Scientist: The target is a UBP-type domain-containing protein from the Terrabacteria group, with this sequence: MTVRTDPHLALVRPVTPRAPGCEECLATRSPWVHLRLCLTCGHVGCCDSSPNRHARRHAAADGHPIVASLEPGEDWRWCFVHEAFV

The starting binder is a 124-residue nanobody: DVQLVESGGGLVQPGGSLRLSCAASGFTFSSYNMGWFRQAPGKEREFIGAITSRGGSTYYAVSEKGRFTISRDNSKNTLYLQMNSLRPEDTAVYYCAADKREDPRTRAEDYDYWGQGTLVTVSS

Computed backbone of the complex, before any changes:
């Protein structure tokens, strides 16, 4: 994996998932496809293939651009601002 | 009429190298993330790795152990897979796939477009 240093990595903290699924989708009983963990605050949001794309919305609204996948077998991290693995 | 056409497969000896190409047409190649998958006989399709639409970032399945390299040339609408140190267990049909420019995808069901595949046989 070729990863360039992303300055947004400074926002990464030790976090625990705040919810067992997409927080916003659970509140509205909406579906999701895959889950992402905000590595700044622990927000759990739905991926861009999901109808609501809550992970992207959270990253933009709260300024938390770094997520990890919560899907089994996936160990990548992603920066929504730079559109890159980090 | 989207087309993805893999090429470069064939018979190779263990320890050898092979470079696969995937020629794309019918869509704006530079706007799509691309992935490589393979399917060995009798097994499910397996994710190999992905590359972002602008080619600045790649992600590989842990099982590849650094033997494979994904690249793309957006000026030629072509995706590449360089495979080194090939082993008999790498024998499979290799597929390229495209997804819309969004966060990463590693599951086959998340990809919009698929090629027909190219056969790679690694045999002693």
């Amino acid at each position: 994996m070729t990863v360039r240093t992303d300055p947004h990595l400074a926002l990464v903290r030790p976090v625990t998932p705040r919810a067992p699924g997409c927080e916003e989708c659970l509140a509205t009983r909406s579906p999701w496809v895959h889950l992402r963990l905000c590595l700044t605050c622990g927000h759990v949001g739905c991926c861009d293939s999901s109808p609501n794309r809550h992970a992207r919305r959270h990253a933009a609204a709260d300024g938390h651009p770094i997520v990890a996948s919560l899907e089994p077998g996936e160990d990548w991290r992603w920066c929504f601002v730079h559109e890159a693995f980090v | 009429d989207v087309q993805l056409v893999e090429s470069g497969g064939g018979l190779v000896q263990p320890g050898g190298s092979l470079r696969l190409s995937c020629a794309a047409s019918g869509f704006t190649f530079s706007s799509y993330n691309m992935g490589w998958f393979r399917q060995a006989p009798g097994k499910e399709r397996e994710f190999i790795g992905a590359i972002t639409s602008r080619g600045g970032s790649t992600y590989y399945a842990v099982s590849e152990k650094g033997r494979f390299t994904i690249s793309r040339d957006n000026s030629k609408n072509t995706l590449y897979l360089q495979m080194n140190s090939l082993r008999p267990e790498d024998t499979a049909v290799y597929y390229c796939a495209a997804d819309k420019r969004e966060d990463p995808r590693t599951r086959a069901e998340d990809y919009d477009y698929w090629g027909q595949g190219t056969l790679v046989t690694v045999s002693s």

Where do they meet?

Colleague: The target's strands present aromatic W76, W78 and F85, alongside R36, E83 and A84. Its loops add H34, S49, R53 and the acidic D48, E71, E74 and D75. The binder's CDR2 gathers around target F85 through T52, S57 and Y59, while CDR3 lays P104 on the aromatics and reaches polar partners on either side. Numbering is sequential along each chain, not an antibody scheme. All structures and outcomes here are computed, with no assay behind them.

Scientist: Each candidate mutates the best binder so far, our reference. Which direction does predicted binding move with S57R and D110G?

Colleague: Sharply downward. In CDR2, S57 rests against target A84 and hydrogen-bonds to the backbone of target F85, whereas D110 in CDR3 only grazes the target. The candidate has no reliable bound structure. Arginine may be too large for serine's place, but this pair cannot assign blame.

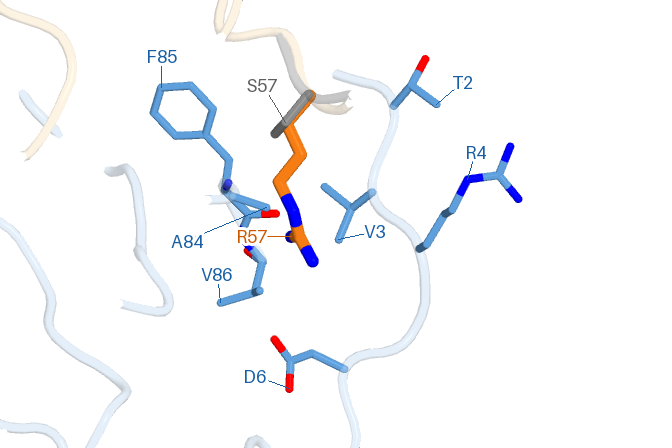
S57R laid onto the earlier pose near target A84 and F85, with the old side chain gray, the new one orange and target residues blue. Each close-up shows one of several predicted models, with close polar atoms joined by dashes; the text counts only contacts that most of the models share.

Scientist: Does E102N strengthen the binder's predicted hold?

Colleague: Yes, modelled binding strengthens, and this becomes the reference. This CDR3 position only brushes target D48, R56 and W78 before and after. Nearby, binder T106 gains a backbone hydrogen bond to target E74 and contact with target W76, although binder D103 loses a hydrogen bond. A shorter side chain may let the loop settle better.

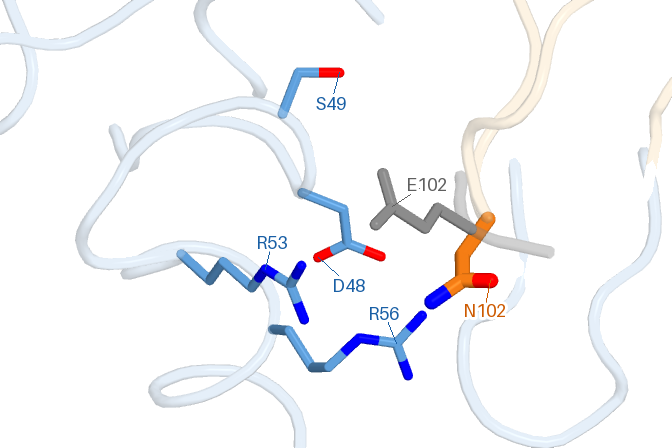
E102N beside target D48, S49, R53 and R56.

Scientist: Quick question: are T52F and K100N expected to make it bind better?

Colleague: No, predicted binding is far worse. T52 in CDR2 sits against target W78 and F85, while binder K100 has no lasting contact. The candidate cannot be placed with confidence. Phenylalanine may overfill the space beside those rings, though K100N could also disturb CDR3.

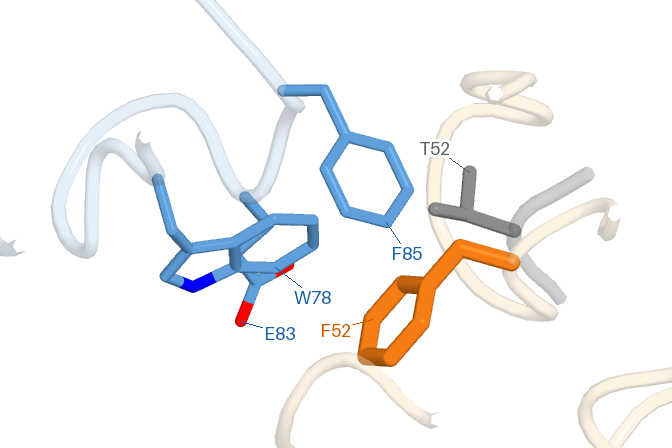
T52F with target W78, E83 and F85.

Scientist: Which way does the prediction move with S57R alone?

Colleague: Steeply downward, so this mutation is damaging by itself. Serine's fit against target A84 and the F85 backbone gives way to an uncertain complex. I infer that a long, charged side chain cannot substitute for a small hydroxyl so close to the target's main chain.

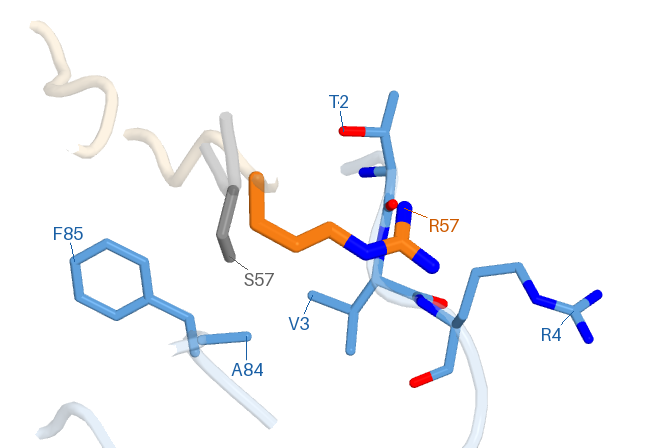
S57R overlaid on the earlier pose, with target R4, A84 and F85.

Scientist: Do P104Y and R107I strengthen the modelled grip?

Colleague: No, it is predicted to weaken greatly. In CDR3, P104 nestles against target W76, W78 and F85, and R107 hydrogen-bonds to target H34 and touches target E74. No dependable arrangement emerges afterward. Proline offers aromatic rings a compact surface and restrains its own loop, so its loss is a plausible, though unisolated, cause.

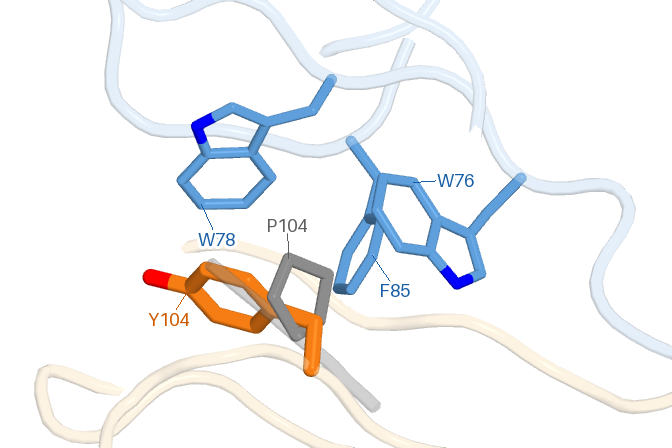
P104Y among target W76, W78 and F85.

Scientist: Are S57N and R107G expected to improve binding?

Colleague: No, computed binding is much worse, with no trustworthy pose. The binder gives up both the serine bonded to target F85 and the arginine reaching target H34 and E74. Asparagine is polar but differs from serine in size and geometry, and glycine may loosen CDR3. Either could matter.

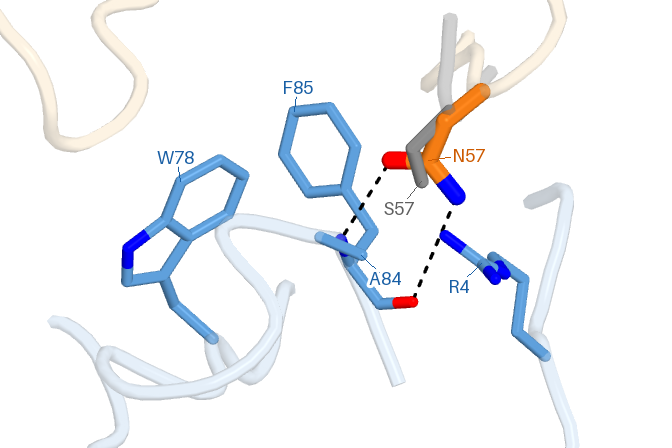
S57N near target W78, A84 and F85.

Scientist: Where does predicted binding go with T52H and S57W?

Colleague: Far down. Two small CDR2 residues that fit against target W78, A84 and F85 both become rings. Crowding seems likely, but the complex is too uncertain to show new contacts.

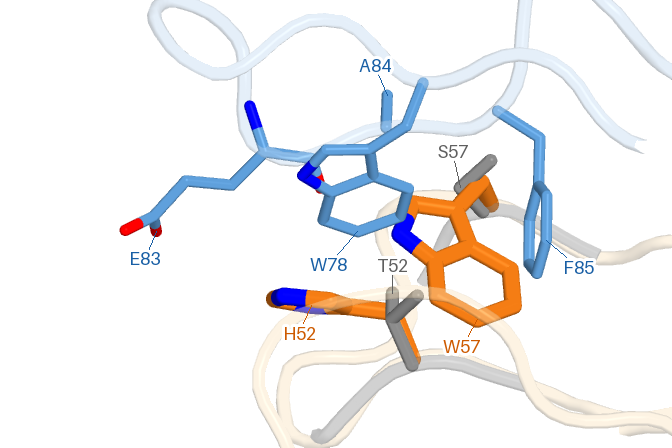
T52H and S57W laid onto the earlier pose beside target W78, E83, A84 and F85.

Scientist: Do N102Y and T106N tighten the predicted hold?

Colleague: No, modelled binding gets far weaker. Binder N102 makes only glancing contacts, but T106 hydrogen-bonds to target E74 through both backbone and side chain and leans on target W76. Asparagine lacks threonine's methyl group and may not serve both roles. Without a credible new pose, that remains a guess, and the tyrosine may contribute.

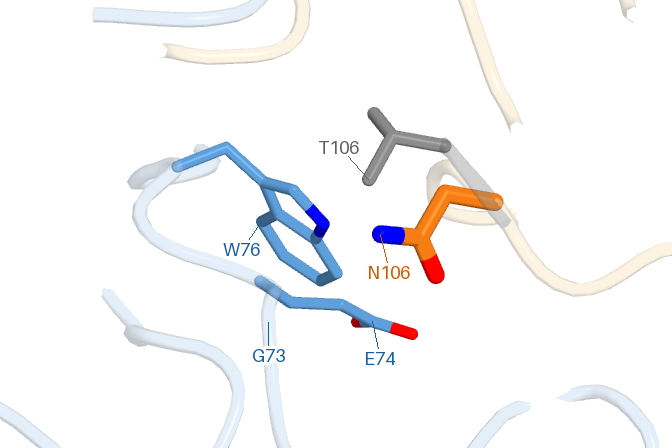
T106N with target G73, E74 and W76.

Scientist: Do S57R and P104I give better computed binding?

Colleague: No, the prediction is far worse, and the binder's placement is unresolved. Isoleucine keeps position 104 hydrophobic but removes the ring that meets the target's aromatics. Since S57R alone is already so costly, this says little about P104I.

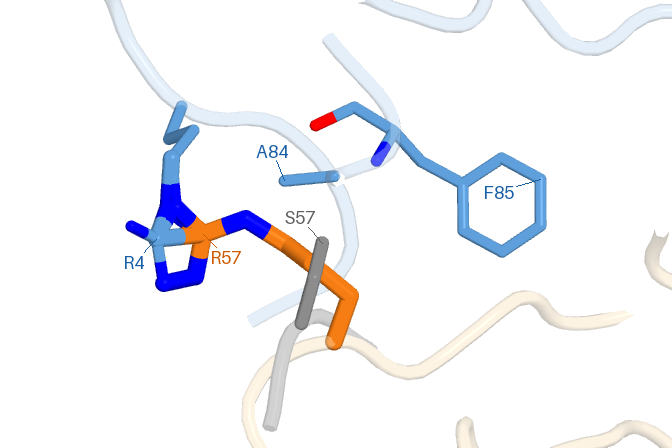
S57R beside target R4, A84 and F85.

Scientist: Which direction does modelled binding take with R105S and R107S?

Colleague: Neither; it stays about flat, and the reference stands. These CDR3 arginines hydrogen-bond to target S49 and H34 respectively, while the serines hardly reach the target. However, a positive charge near target R36 disappears, and binder D103 gains contacts with target D48 and F80. Those changes may offset the losses. Neither arginine appears essential in this reference.

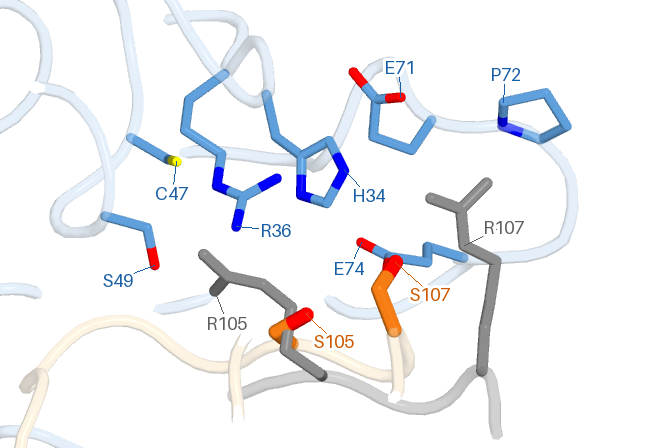
R105S and R107S with target H34, R36, S49 and E74.

Scientist: Do P104V and T106K strengthen the expected binding?

Colleague: No, it weakens greatly in the prediction, leaving no convincing complex. Valine removes the proline ring from the target's aromatic patch, and lysine removes the hydroxyl bonded to target E74. A positive charge might seem suited to that glutamate, but it does not rescue this pair.

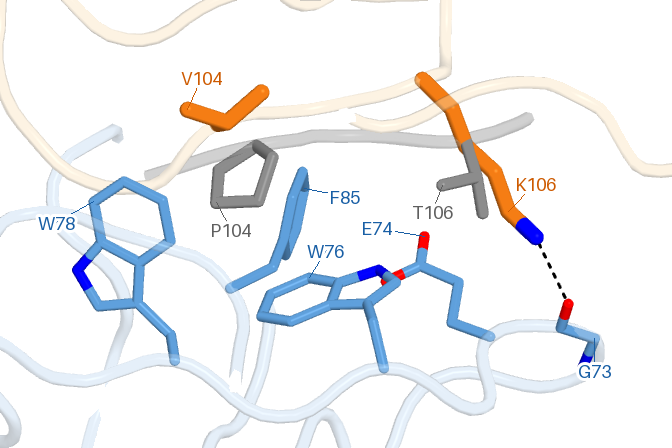
P104V and T106K near target E74, W76, W78 and F85.

Scientist: Is N102Y by itself predicted to bind better?

Colleague: No, it is predicted to bind worse. Where asparagine only skims the surface, tyrosine lies against target D48 and R53 and hydrogen-bonds to the latter. The added contacts do not explain the decline.

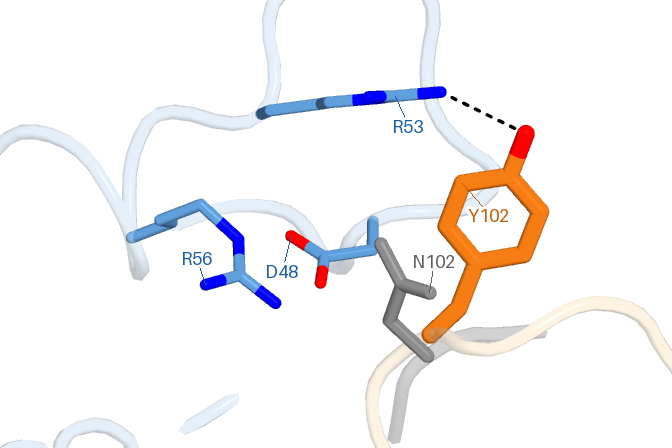
N102Y with target D48, R53 and R56.

Scientist: Which way does computed binding move with G55R and Y59K?

Colleague: Strongly upward, and both CDR2 mutations join the reference. G55 has no stable partner, whereas R55 forms a salt bridge with target E83. K59 replaces tyrosine's hydrogen bond to target D75 with a salt bridge and still lies against target W76 and F85, as lysine's long carbon chain permits. Matching the acids around the aromatic patch probably helps, though each mutation's share is unknown.

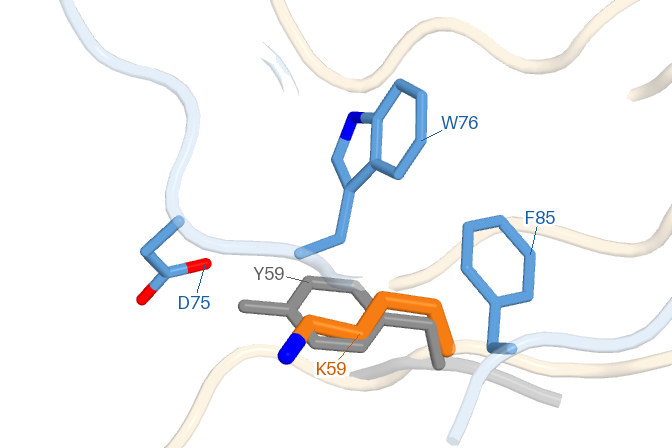
Y59K beside target D75, W76 and F85.

Scientist: Does R55W strengthen the predicted hold?

Colleague: No, modelled binding gets much weaker. The salt bridge to target E83 disappears, and the binder shifts, with tryptophan meeting target R4, D6, H82 and A84. Binder S57 also loses its contact with target A84. This suggests that aromatic bulk is a poor substitute for the charge pair.

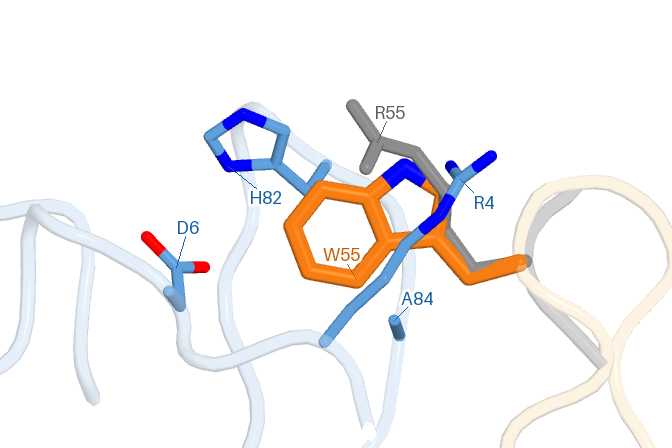
R55W near target R4, D6, H82 and A84, with the old binder laid onto the new pose.

Scientist: Is D110G alone expected to help binding?

Colleague: No, predicted binding is worse. Binder D110 sits near target E74, another negative charge, and glycine makes no regular contact, so one might expect relief. Yet binder R105 loses target H34 and binder R107 loses packing against target E71, despite gains elsewhere in CDR3. Perhaps aspartate helps maintain the loop's shape.

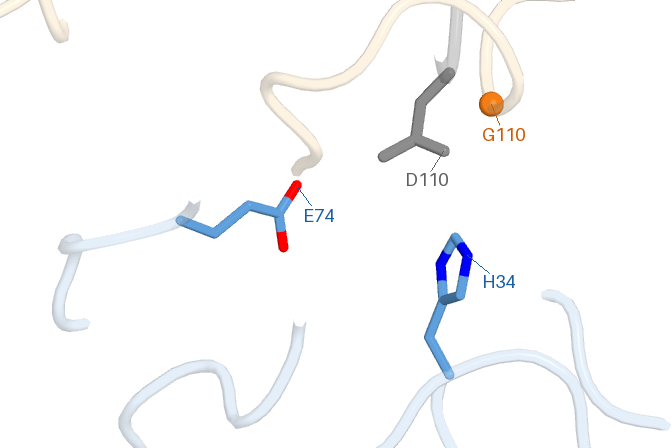
D110G with target H34 and E74.

Scientist: Where do R55K and R107Y take predicted binding?

Colleague: A long way down. Lysine keeps the charge at 55 but scarcely reaches target E83. Tyrosine at 107 preserves contact with target E71, P72 and E74, including the hydrogen bond to the P72 backbone, but loses this reference's salt bridge to E71. Two charge pairs vanish together, and either loss could be responsible.

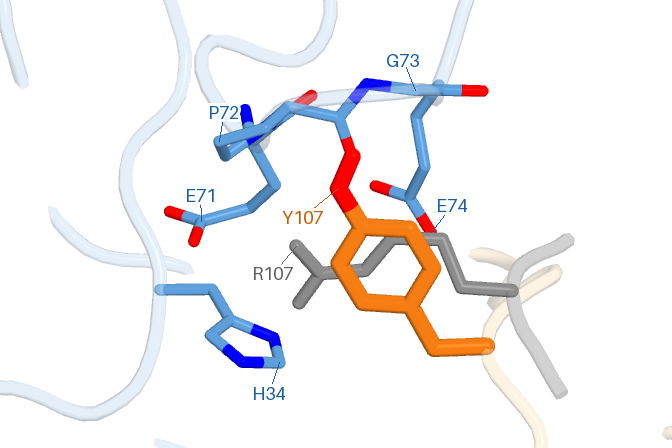
R107Y beside target H34, E71, P72 and E74.

Scientist: Do R101S and N102D strengthen the modelled grip?

Colleague: Yes, predicted binding strengthens, and both enter the reference. In CDR3, S101 retains little of arginine's contact with target S49. D102, unlike the loosely engaged asparagine, forms a salt bridge with target R53, a backbone hydrogen bond to target S49 and contact with target D48. Since glutamate and tyrosine both trail asparagine here, a short side chain may matter as well as charge. R101S could share the credit.

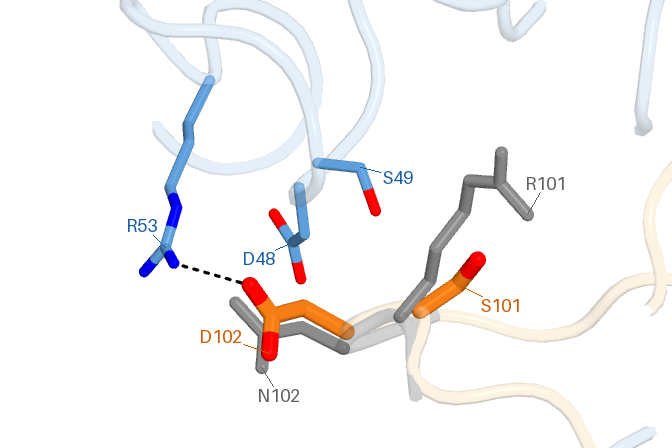
R101S and N102D with target D48, S49 and R53.

Scientist: Are T106Q and D110E predicted to make it bind better?

Colleague: No, computed binding is far worse. Glutamine keeps the backbone bond to target E74 but trades threonine's side-chain bond for bonds to target D75, while E110 meets target H34. Binder D102 loses its bond to target S49, and binder R107 its contact with target E74. The longer side chains may unsettle CDR3, though the contacts hardly explain so large a drop.

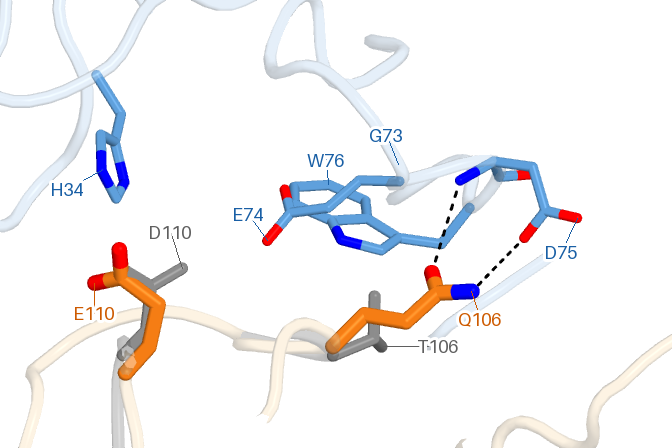
T106Q and D110E near target H34, E74, D75 and W76.

Scientist: Which direction does expected binding move with S57Y and D103F?

Colleague: Sharply downward, with no reliable placement. In CDR3, D103 forms a salt bridge with target R36 and touches target C47 and D48. Phenylalanine cannot supply that charge, and tyrosine at 57 may crowd the target's backbone at F85. Their effects cannot be separated.

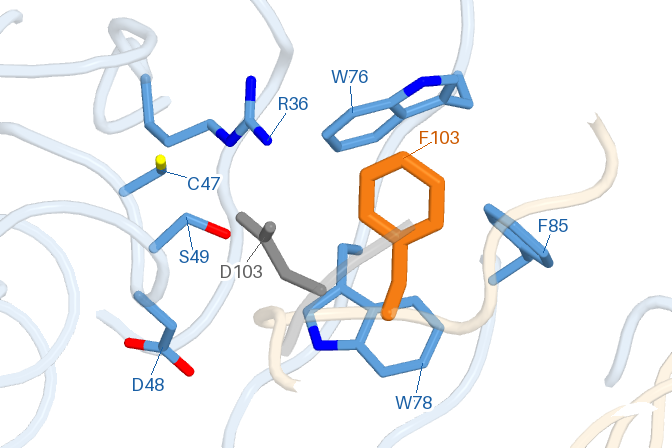
D103F with target R36, C47, D48 and S49.

Scientist: Which design comes out best overall?

Colleague: The one carrying G55R, Y59K, R101S and E102D relative to the start. It has a confidently modelled interface and is predicted to bind far better: DVQLVESGGGLVQPGGSLRLSCAASGFTFSSYNMGWFRQAPGKEREFIGAITSRRGSTKYAVSEKGRFTISRDNSKNTLYLQMNSLRPEDTAVYYCAADKSDDPRTRAEDYDYWGQGTLVTVSS

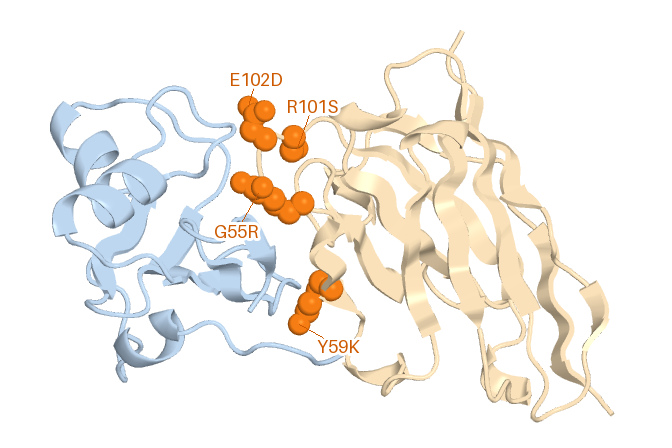
The whole final complex, with the target pale blue, the binder pale orange and side chains that differ from the start as orange spheres.

Scientist: So what does this target want from a binder?

Colleague: The predictions favor compact side chains against its aromatic patch: binder T52 and P104 on the rings, S57 bonded to the target's F85 backbone, and T106 between target E74 and W76. Around that center, they favor complementary charges. Binder R54 and R55 pair with target E83, binder K59 with target D75, binder D102 with target R53, and binder D103 with target R36. Binder R107 also pairs with target E71, although an earlier reference tolerates serines at 105 and 107.

The clearest things to avoid in the binder are arginine at 57, tryptophan at 55, tyrosine at 102 and glycine at 110. Paired mutations also caution against enlarging 52, 57 or 106 and against replacing D103 or P104. Overall, the predictions favor a snug center bordered by salt bridges of suitable reach over simply adding contacts.